A proline on a β-strand marks this binding site, with isoleucines and valines around it and several arginines close by. The target is a pyridoxamine 5'-phosphate oxidase family protein from Microlunatus, and the design facing it is an 89-residue minibinder that makes contact mainly through its strands.

Target sequence: MDEHAAGPAGDRAETGDNRAETGEISVLTPDECWQFVDAATIGRVGFVADDAVQIIPVNYLVADGILIRTLPDGVIAAQAGQPVAFHVDYHDASGIGWSVLMHGPLLEVDAIELDRIDNPGRVLPWAGGRRDRFLRLQPTDITGRRVHRIRNT

Starting binder: SDYVVRLTFEDGSTIDIDVDDILFKYLKLEKFYTGSFLVDIEDDDGDEYDLFGSLKFDGNKLALHELYLEDDDDNYEKFDDVEVELVKK

Modelled complex:
């Protein structure tokens, strides 16, 4: 006998049943958030600049926070010392999806700190090239959700 | 490795990413691997761009999850409809 969660006080009764199998959102624990983030590779930095919200995709590495390699004089580098948002998400063809949002200051990373980072590959954010400025988002909060496709069974 | 990941764009052009330049990590909660790459590319005018993306491998299928091209002003273009295959060099 399956128990179905009903919406609050039947406020969704107009869908025919208070369990009308819409997508279900599961709240991720912080540890689950970090597992998803650590296995993903592209995220988005959010900040305010020029009187508008900016959202810039970046390649990142999890290394005591979110390590980002960027242009020395680019728009992300201009946010050094400022609070930013960082967002990562993923989905597959079966409809399983998740998202993680974190906030925190974007901090400078010095050369000694860079040398301590375990780098399992040479292709990732700290490899040489045009984007040779490194910044770390030090999260003050992390939240995440997993969206499930509901099977009507 | 003797393999590359070949990206095939809508216009038929291709870019090959050496598998040795891809970082694969296992996502236990979803039971698949992610692959990450970043390469510098240069167009015919000498302008430089970063091509970066992510791959998914679930034991049978290799698929492209996201692909971006960024210039030196952090302007970007997202690519959809790019085919991916594993190709022996």
């Amino acid at each position: 006998m399956d128990e179905h969660a009903a919406g609050p006080a039947g406020d969704r009764a107009e869908t025919g049943d208070n369990r009308a199998e819409t997508g279900e959102i599961s709240v991720l624990t912080p540890d689950e958030c970090w597992q998803f983030v650590d296995a993903a590779t592209i995220g988005r930095v959010g900040f305010v600049a020029d009187d508008a919200v900016q959202i810039i995709p970046v390649n990142y590495l999890v290394a005591d926070g979110i390590l980002i390699r960027t242009l020395p004089d680019g728009v992300i580098a201009a946010q050094a010392g400022q609070p930013v948002a960082f967002h990562v998400d993923y989905h597959d063809a079966s409809g399983i999806g998740w998202s993680v949002l974190m906030h925190g200051p974007l901090l400078e990373v010095d050369a000694i700190e860079l040398d301590r980072i375990d780098n399992p590959g040479r292709v990732l954010p700290w490899a040489g090239g045009r984007r040779d400025r490194f910044l770390r988002l030090q999260p003050t909060d992390i939240t995440g959700r997993r969206v499930h496709r509901i099977r009507n069974t | 490795s003797d393999y590359v990941v070949r990206l095939t764009f809508e216009d038929g052009s291709t870019i090959d990413i050496d598998v040795d330049d891809i970082l694969f990590k296992y996502l236990k909660l979803e039971k698949f691997y992610t692959g990450s790459f970043l390469v510098d590319i240069e167009d015919d005018d000498g302008d430089e761009y970063d091509l970066f993306g992510s791959l998914k491998f679930d034991g049978n299928k290799l698929a492209l999850h996201e692909l971006y091209l960024e210039d030196d002003d952090d302007n970007y273009e997202k690519f959809d409809d790019v085919e991916v295959e594993l190709v022996k060099k």

Every structure and outcome here is a computed prediction, untested by experiment. Each variant adds mutations to the best design so far, the incumbent, and they are kept only if it is outperformed. Because the mutations come in pairs, any explanation that singles one out is an inference.

## Variant 1: D74R and Y76F

With D74R and Y76F, predicted affinity decreases. Binder D74 forms a salt bridge with target R131 and a hydrogen bond to the backbone of target V75. Arginine keeps neither, and brings positive charge to an already basic region. At binder position 76, phenylalanine loses the tyrosine's packing against target P57, so either mutation could contribute.

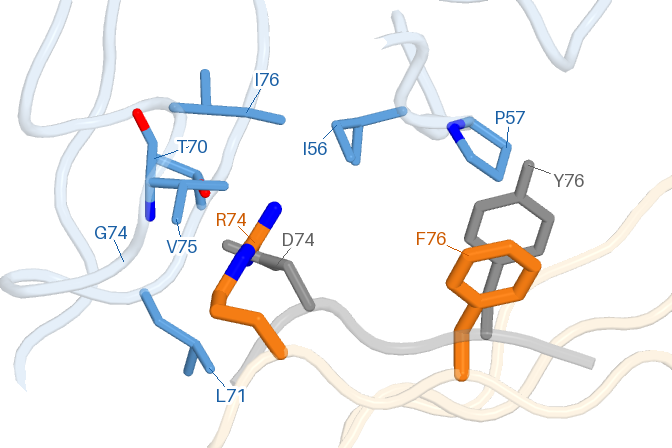
D74R and Y76F near target P57, T70 and V75, with old side chains in gray, new ones in orange and target residues in blue. The close-ups each come from a single predicted structure, whose polar contacts are dashed; a bond that most other predictions lack is treated as absent in the text.

## Variant 2: Y49F and E66F

Y49F and E66F bring a large decrease in predicted affinity. Binder Y49 only grazes target R130, whereas binder E66 rests on target I42 and pairs with target R44. The variant cannot be placed reliably, so its contacts are unknown, but removing the arginine's charged partner is a plausible cost.

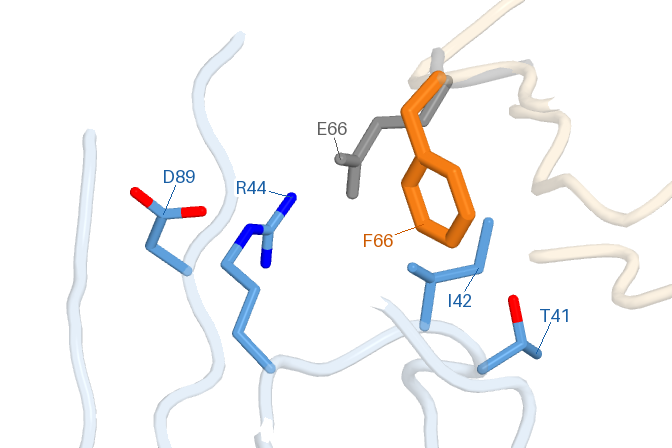
E66F, laid onto the earlier design's pose, beside target I42, R44 and D89.

## Variant 3: E30K and E70D

Predicted affinity decreases sharply with E30K and E70D. In the incumbent, binder E30 pairs with target R146 and binder E70 with target R131. Lysine reverses the first charge, while aspartate keeps the second but shortens its reach. Either might break a salt bridge, though the modelled complex is too uncertain to show it.

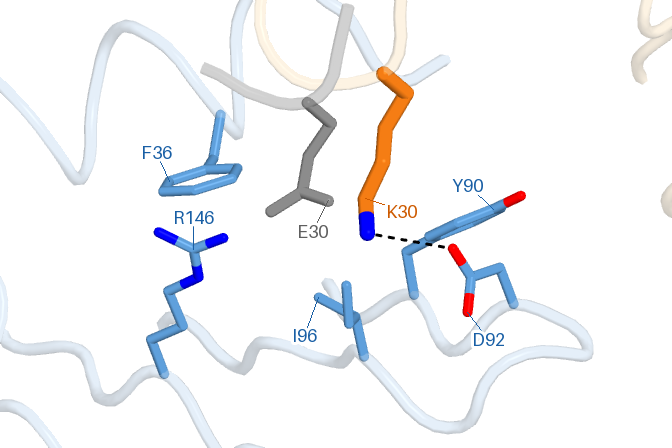
E30K among target F36, Y90 and R146.

## Variant 4: Y68H and Y76F

Combining Y68H with Y76F decreases predicted affinity. Both binder tyrosines lie against target P57, and binder Y68 also touches target I42 and hydrogen-bonds to target R44. No dependable pose emerges for the variant. Aromatic faces pack well on proline, and a smaller, more polar histidine may cover this patch less well.

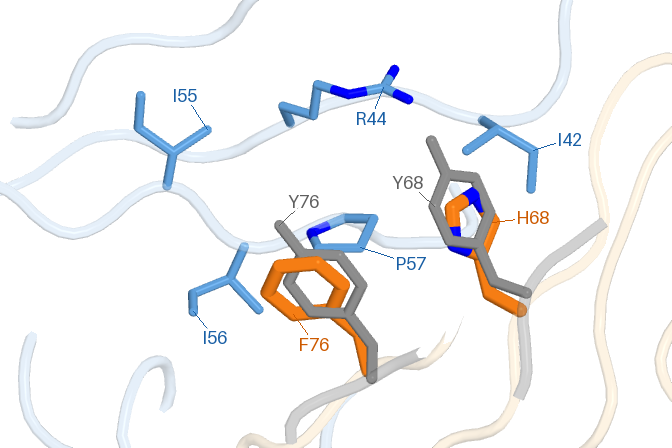
Y68H and Y76F with target I42, R44 and P57.

## Variant 5: F52V and D73V

F52V and D73V lead to a decrease in predicted affinity. Binder F52 spans target I42, P57, V58 and N59, of which valine reaches only the isoleucine. Binder position 73 merely brushes target L71 before and after, so the missing ring is the likelier cause.

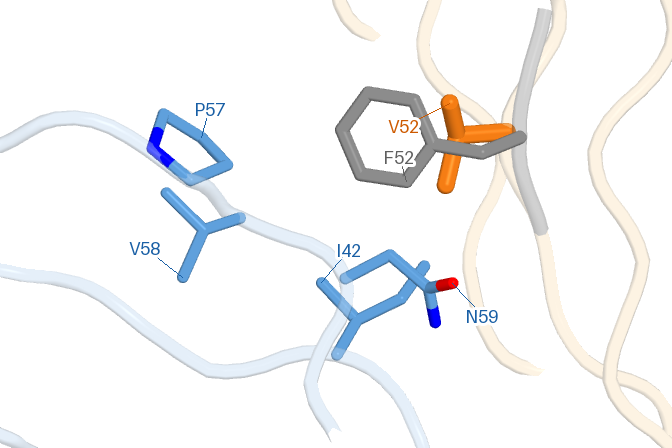
F52V facing target I42, P57, V58 and N59.

## Variant 6: E30D and D50E

E30D and D50E leave predicted affinity essentially unchanged, and the starting design remains the incumbent. Binder D30 preserves the contacts with target F36 and R146. Binder E50 still pairs with target R131, while trading target R130 for R69. These sites appear to accommodate a change in length when the charge is retained, although opposing effects could also cancel.

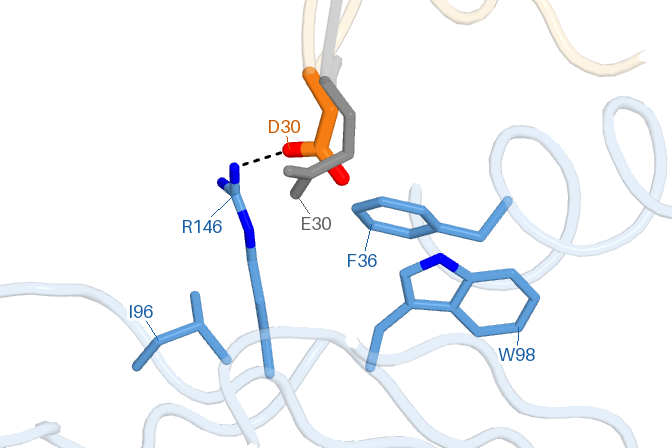
E30D near target F36, W98 and R146.

## Variant 7: E30F and Y76W

With E30F and Y76W, predicted affinity increases, and this variant becomes the incumbent. Where tyrosine touches only target P57, binder W76 also covers target I56 and hydrogen-bonds to the backbone of target I55. An indole suits such a strand because it offers both a broad face and an NH donor.

Binder F30 settles on target A39, giving up the glutamate's contacts with target F36 and R146, and binder K25, L27 and L29 lose some packing. The tryptophan is the more obvious explanation, but its effect is not isolated.

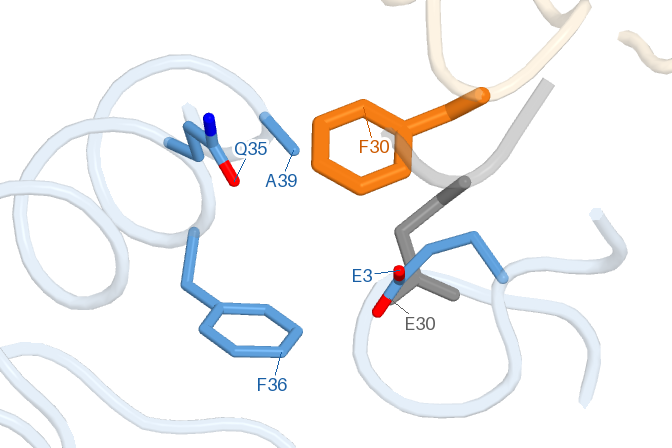
E30F near target Q35, F36 and A39, with the old binder laid onto the new pose.

## Variant 8: F30E and E70Y

Predicted affinity decreases with F30E and E70Y. Restoring binder E30 recovers the salt bridge to target R146. Binder Y70 lies against target I56, P57 and R131 and hydrogen-bonds to the proline's backbone. However, the glutamate's salt bridge to target R131 disappears, as does the bond from binder W76 to target I55. These losses may outweigh the gains: added contacts need not make a better design.

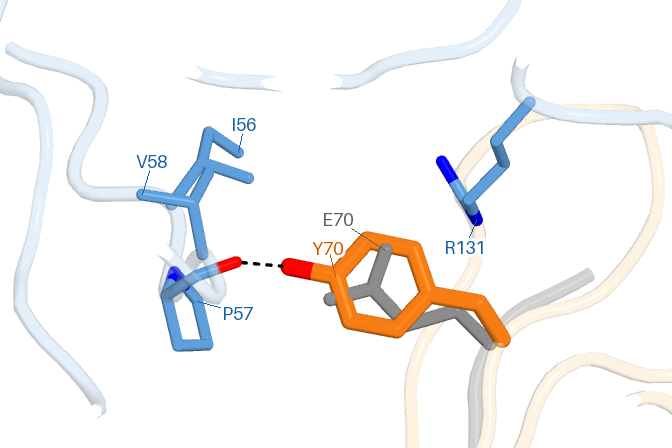
E70Y beside target I56, P57, V58 and R131.

## Variant 9: L23D and W76F

L23D and W76F decrease predicted affinity greatly. Binder L23 packs against target R122 and L124, but aspartate finds no lasting contact, despite the nearby positive charge. Binder F76 still covers target I56 and P57 but has no side-chain donor for target I55. The salt bridge between binder E48 and target R130 also goes, suggesting a disturbance beyond the mutated sites.

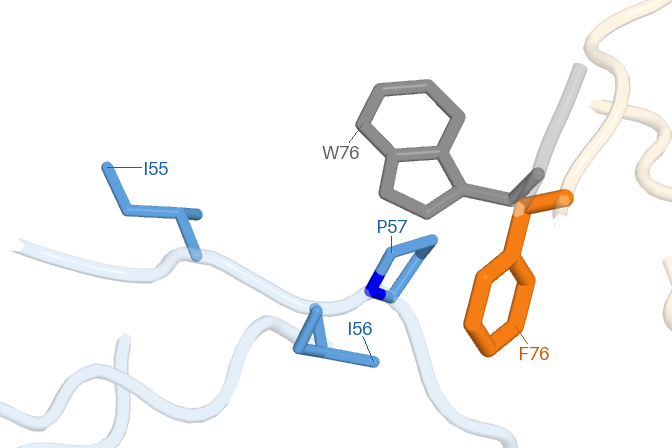
W76F against target I55, I56 and P57.

## Variant 10: D50Y and Y68T

A large decrease in predicted affinity follows D50Y and Y68T. The incumbent's D50 pairs with target R130 and R131, and its Y68 covers target I42 and P57. The variant has no trustworthy pose, but the chemistry suggests two costs: a bulky neutral ring replaces a complementary charge, and a short side chain replaces a packing ring.

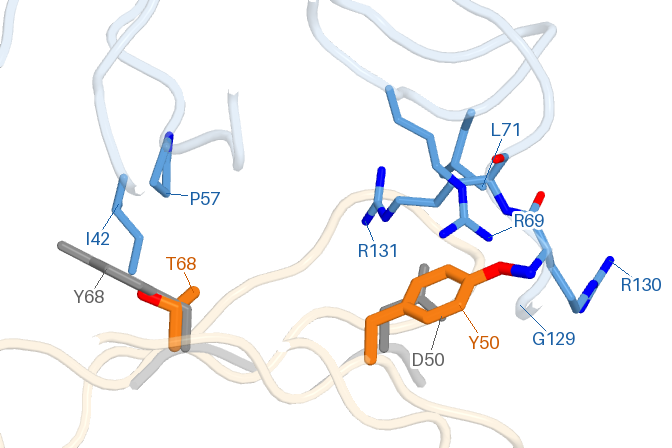
D50Y and Y68T with target I42, P57, R130 and R131.

## Variant 11: F52M and W76V

With F52M and W76V, predicted affinity decreases steeply. Binder M52 retains most of the phenylalanine's neighbors but loses target I42. Binder V76 touches only target P57, losing the packing on target I56 and the bond to target I55. Both replacements are hydrophobic, which suggests that this surface also calls for the size and shape of the rings.

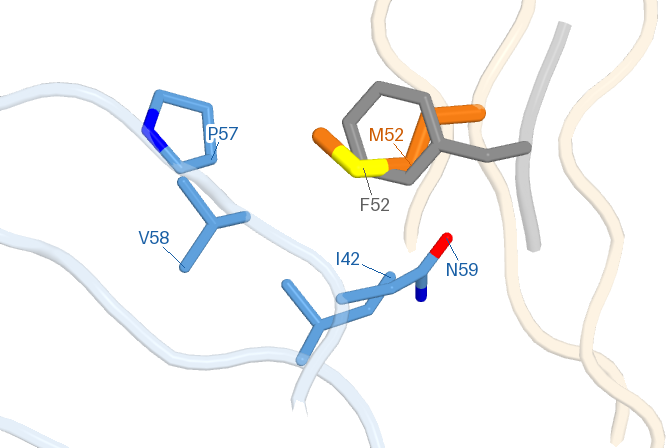
F52M facing target I42, P57, V58 and N59.

## Variant 12: S54N and D71Y

S54N and D71Y decrease predicted affinity. Binder position 54 shifts its contact from target I42 to T41, and the backbone hydrogen bond of binder position 71 moves from target R131 to R130. Nearby, binder D73 takes over from binder D74 at target V75. Since contacts are mostly exchanged, they offer no clear explanation.

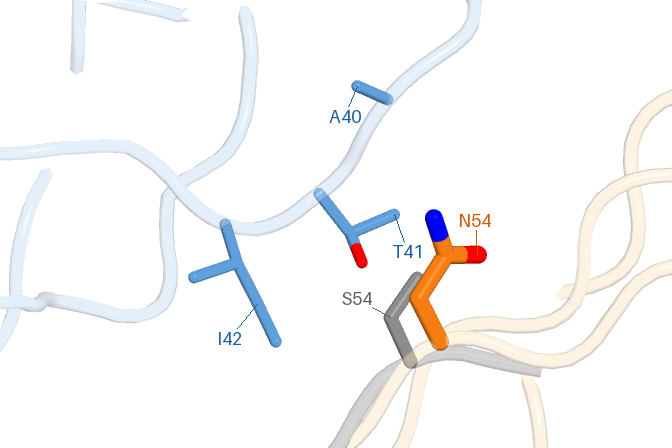
S54N next to target A40, T41 and I42.

## Variant 13: K25P and L38I

Predicted affinity decreases when K25P accompanies L38I. Binder K25 engages target D38 through a salt bridge and a bond to its backbone, whereas proline simply rests on target T41. Proline also lacks a backbone NH and may distort the binder's strand. Binder I38 gains packing on target W126 where leucine has only glancing contacts, apparently without compensating.

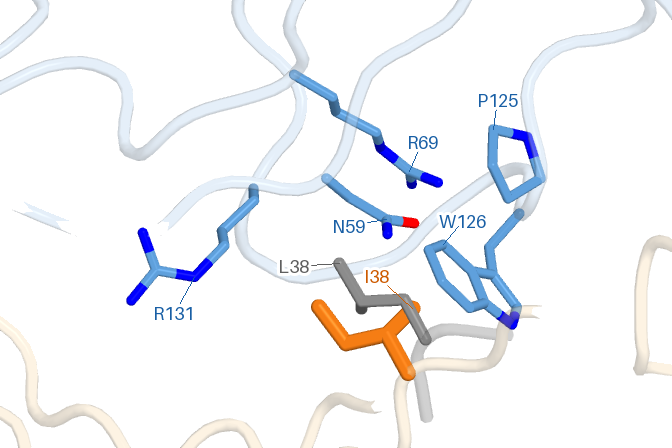
L38I among target N59, R69, P125 and W126.

## Variant 14: H65F and E66L

H65F and E66L produce a large decrease in predicted affinity. In the incumbent, binder H65 lies against target Y90 and binder E66 pairs with target R44. The new contacts cannot be assigned with confidence. As in variant 2, a hydrophobic residue replaces this glutamate, strengthening the suspicion that its charge matters.

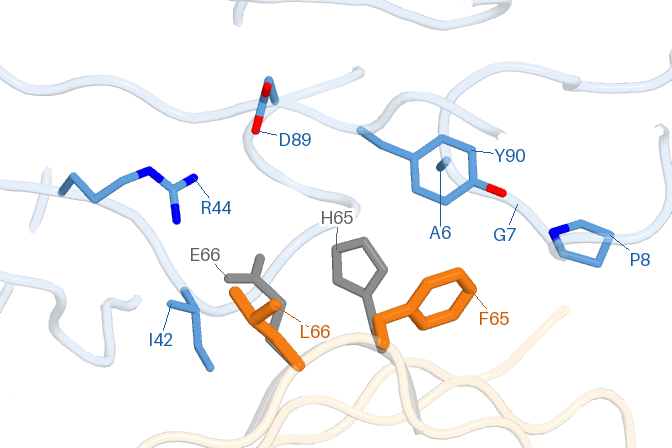
H65F and E66L, laid onto the earlier design's pose, near target I42, R44 and Y90.

## Variant 15: L38S and D74E

L38S and D74E increase predicted affinity, and both are carried forward. Unlike the loosely engaged leucine, binder S38 hydrogen-bonds to target R69 and touches target W126. Binder E74 keeps the aspartate's bond to the backbone of target V75, adds one to target T70 and packs against target L71 and G74. The salt bridge from this position to target R131 is lost, as is that between binder D50 and target R130. The longer acid, the small polar serine or both may more than repay those losses.

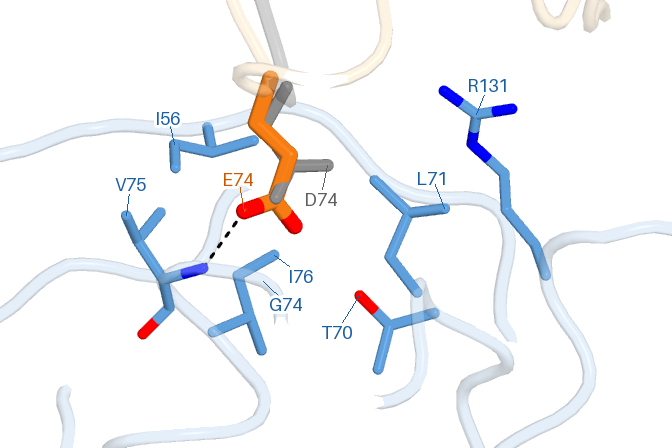
D74E with target T70, L71, V75 and R131.

## Variant 16: K56I and W76H

Predicted affinity decreases sharply with K56I and W76H. Binder K56 only skims target Y90, while binder W76 engages target I55, I56 and P57. Histidine can donate a hydrogen bond but has much less surface than tryptophan. That may be the cost, though the variant's placement is too uncertain to confirm it.

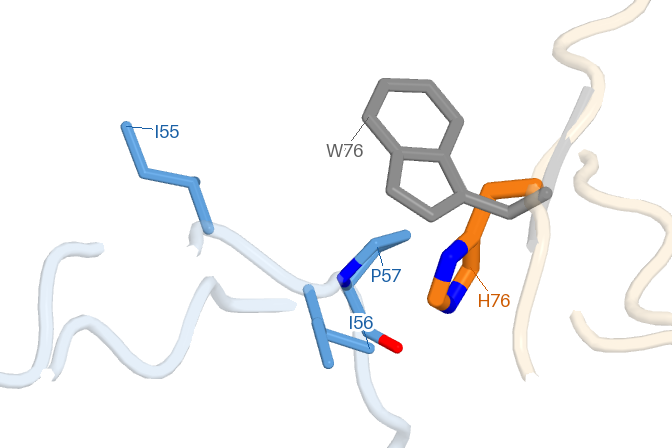
W76H, laid onto the earlier design's pose, beside target I55, I56 and P57.

## Variant 17: L27D and L29T

With L27D and L29T, predicted affinity increases, giving a new incumbent. Binder D27 keeps the leucine's contact with target A39, and binder T29 packs against target F36 where leucine only grazes target Q35. Binder F30 and K56 now pack against target Y90, while binder K25 gains a bond to the backbone of target A40 and loses its salt bridge to target D38. This edge may be settling into a better fit, but no single contact accounts for the gain.

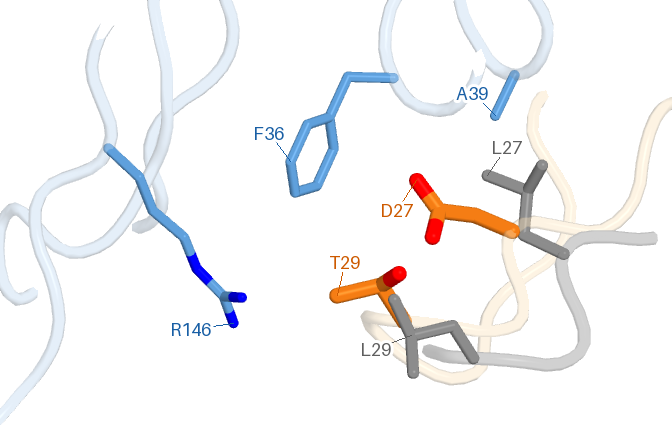
L27D and L29T near target F36, A39 and R146, with the old binder laid onto the new pose.

## What the target asks of a binder

Variant 17 is the best design overall. It carries L27D, L29T, E30F, L38S, D74E and Y76W, and its predicted affinity is far higher than the starting design's, with a confidently modelled interface.

Final binder: SDYVVRLTFEDGSTIDIDVDDILFKYDKTFKFYTGSFSVDIEDDDGDEYDLFGSLKFDGNKLALHELYLEDDDENWEKFDDVEVELVKK

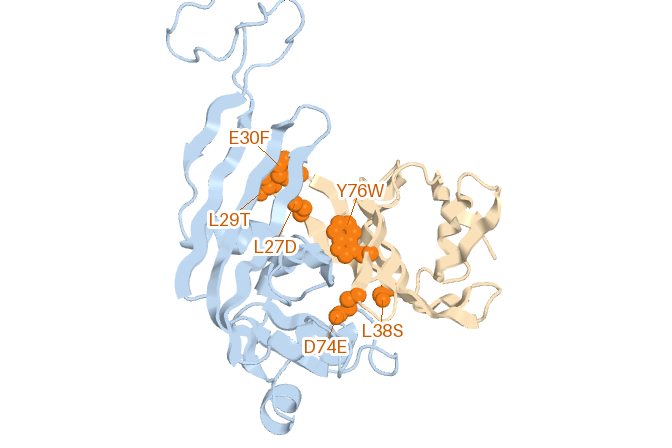
The final complex, with the target in pale blue, the binder in pale orange and side chains that differ from the start as orange spheres.

The predictions favor large aromatic side chains around target P57. Binder F52 and Y68 cover it together with target I42, and binder W76 adds packing on target I56 and a bond to the backbone of target I55.

Around those rings, they favor acids facing the arginines: binder E66 for target R44, binder D50 and E70 for target R131, and binder E48 and D72 (neither varied) for target R130. Binder E74 supplies hydrogen bonds to target T70 and the backbone of target V75 and I76.

Elsewhere, the favored design has small polar residues at binder positions 27, 29 and 38, although the serine's contacts do not persist in the final model. Binder F30 ends up against target Y90, I96 and W98, so a salt bridge to target R146 appears dispensable.

Allowing for the paired mutations, the predictions argue against shrinking the binder's rings at 52, 68 and 76, removing its negative charges at 50, 66 and 70, or placing positive charges at 30 and 74. They also disfavor aspartate at binder position 23 and proline in the strand at 25.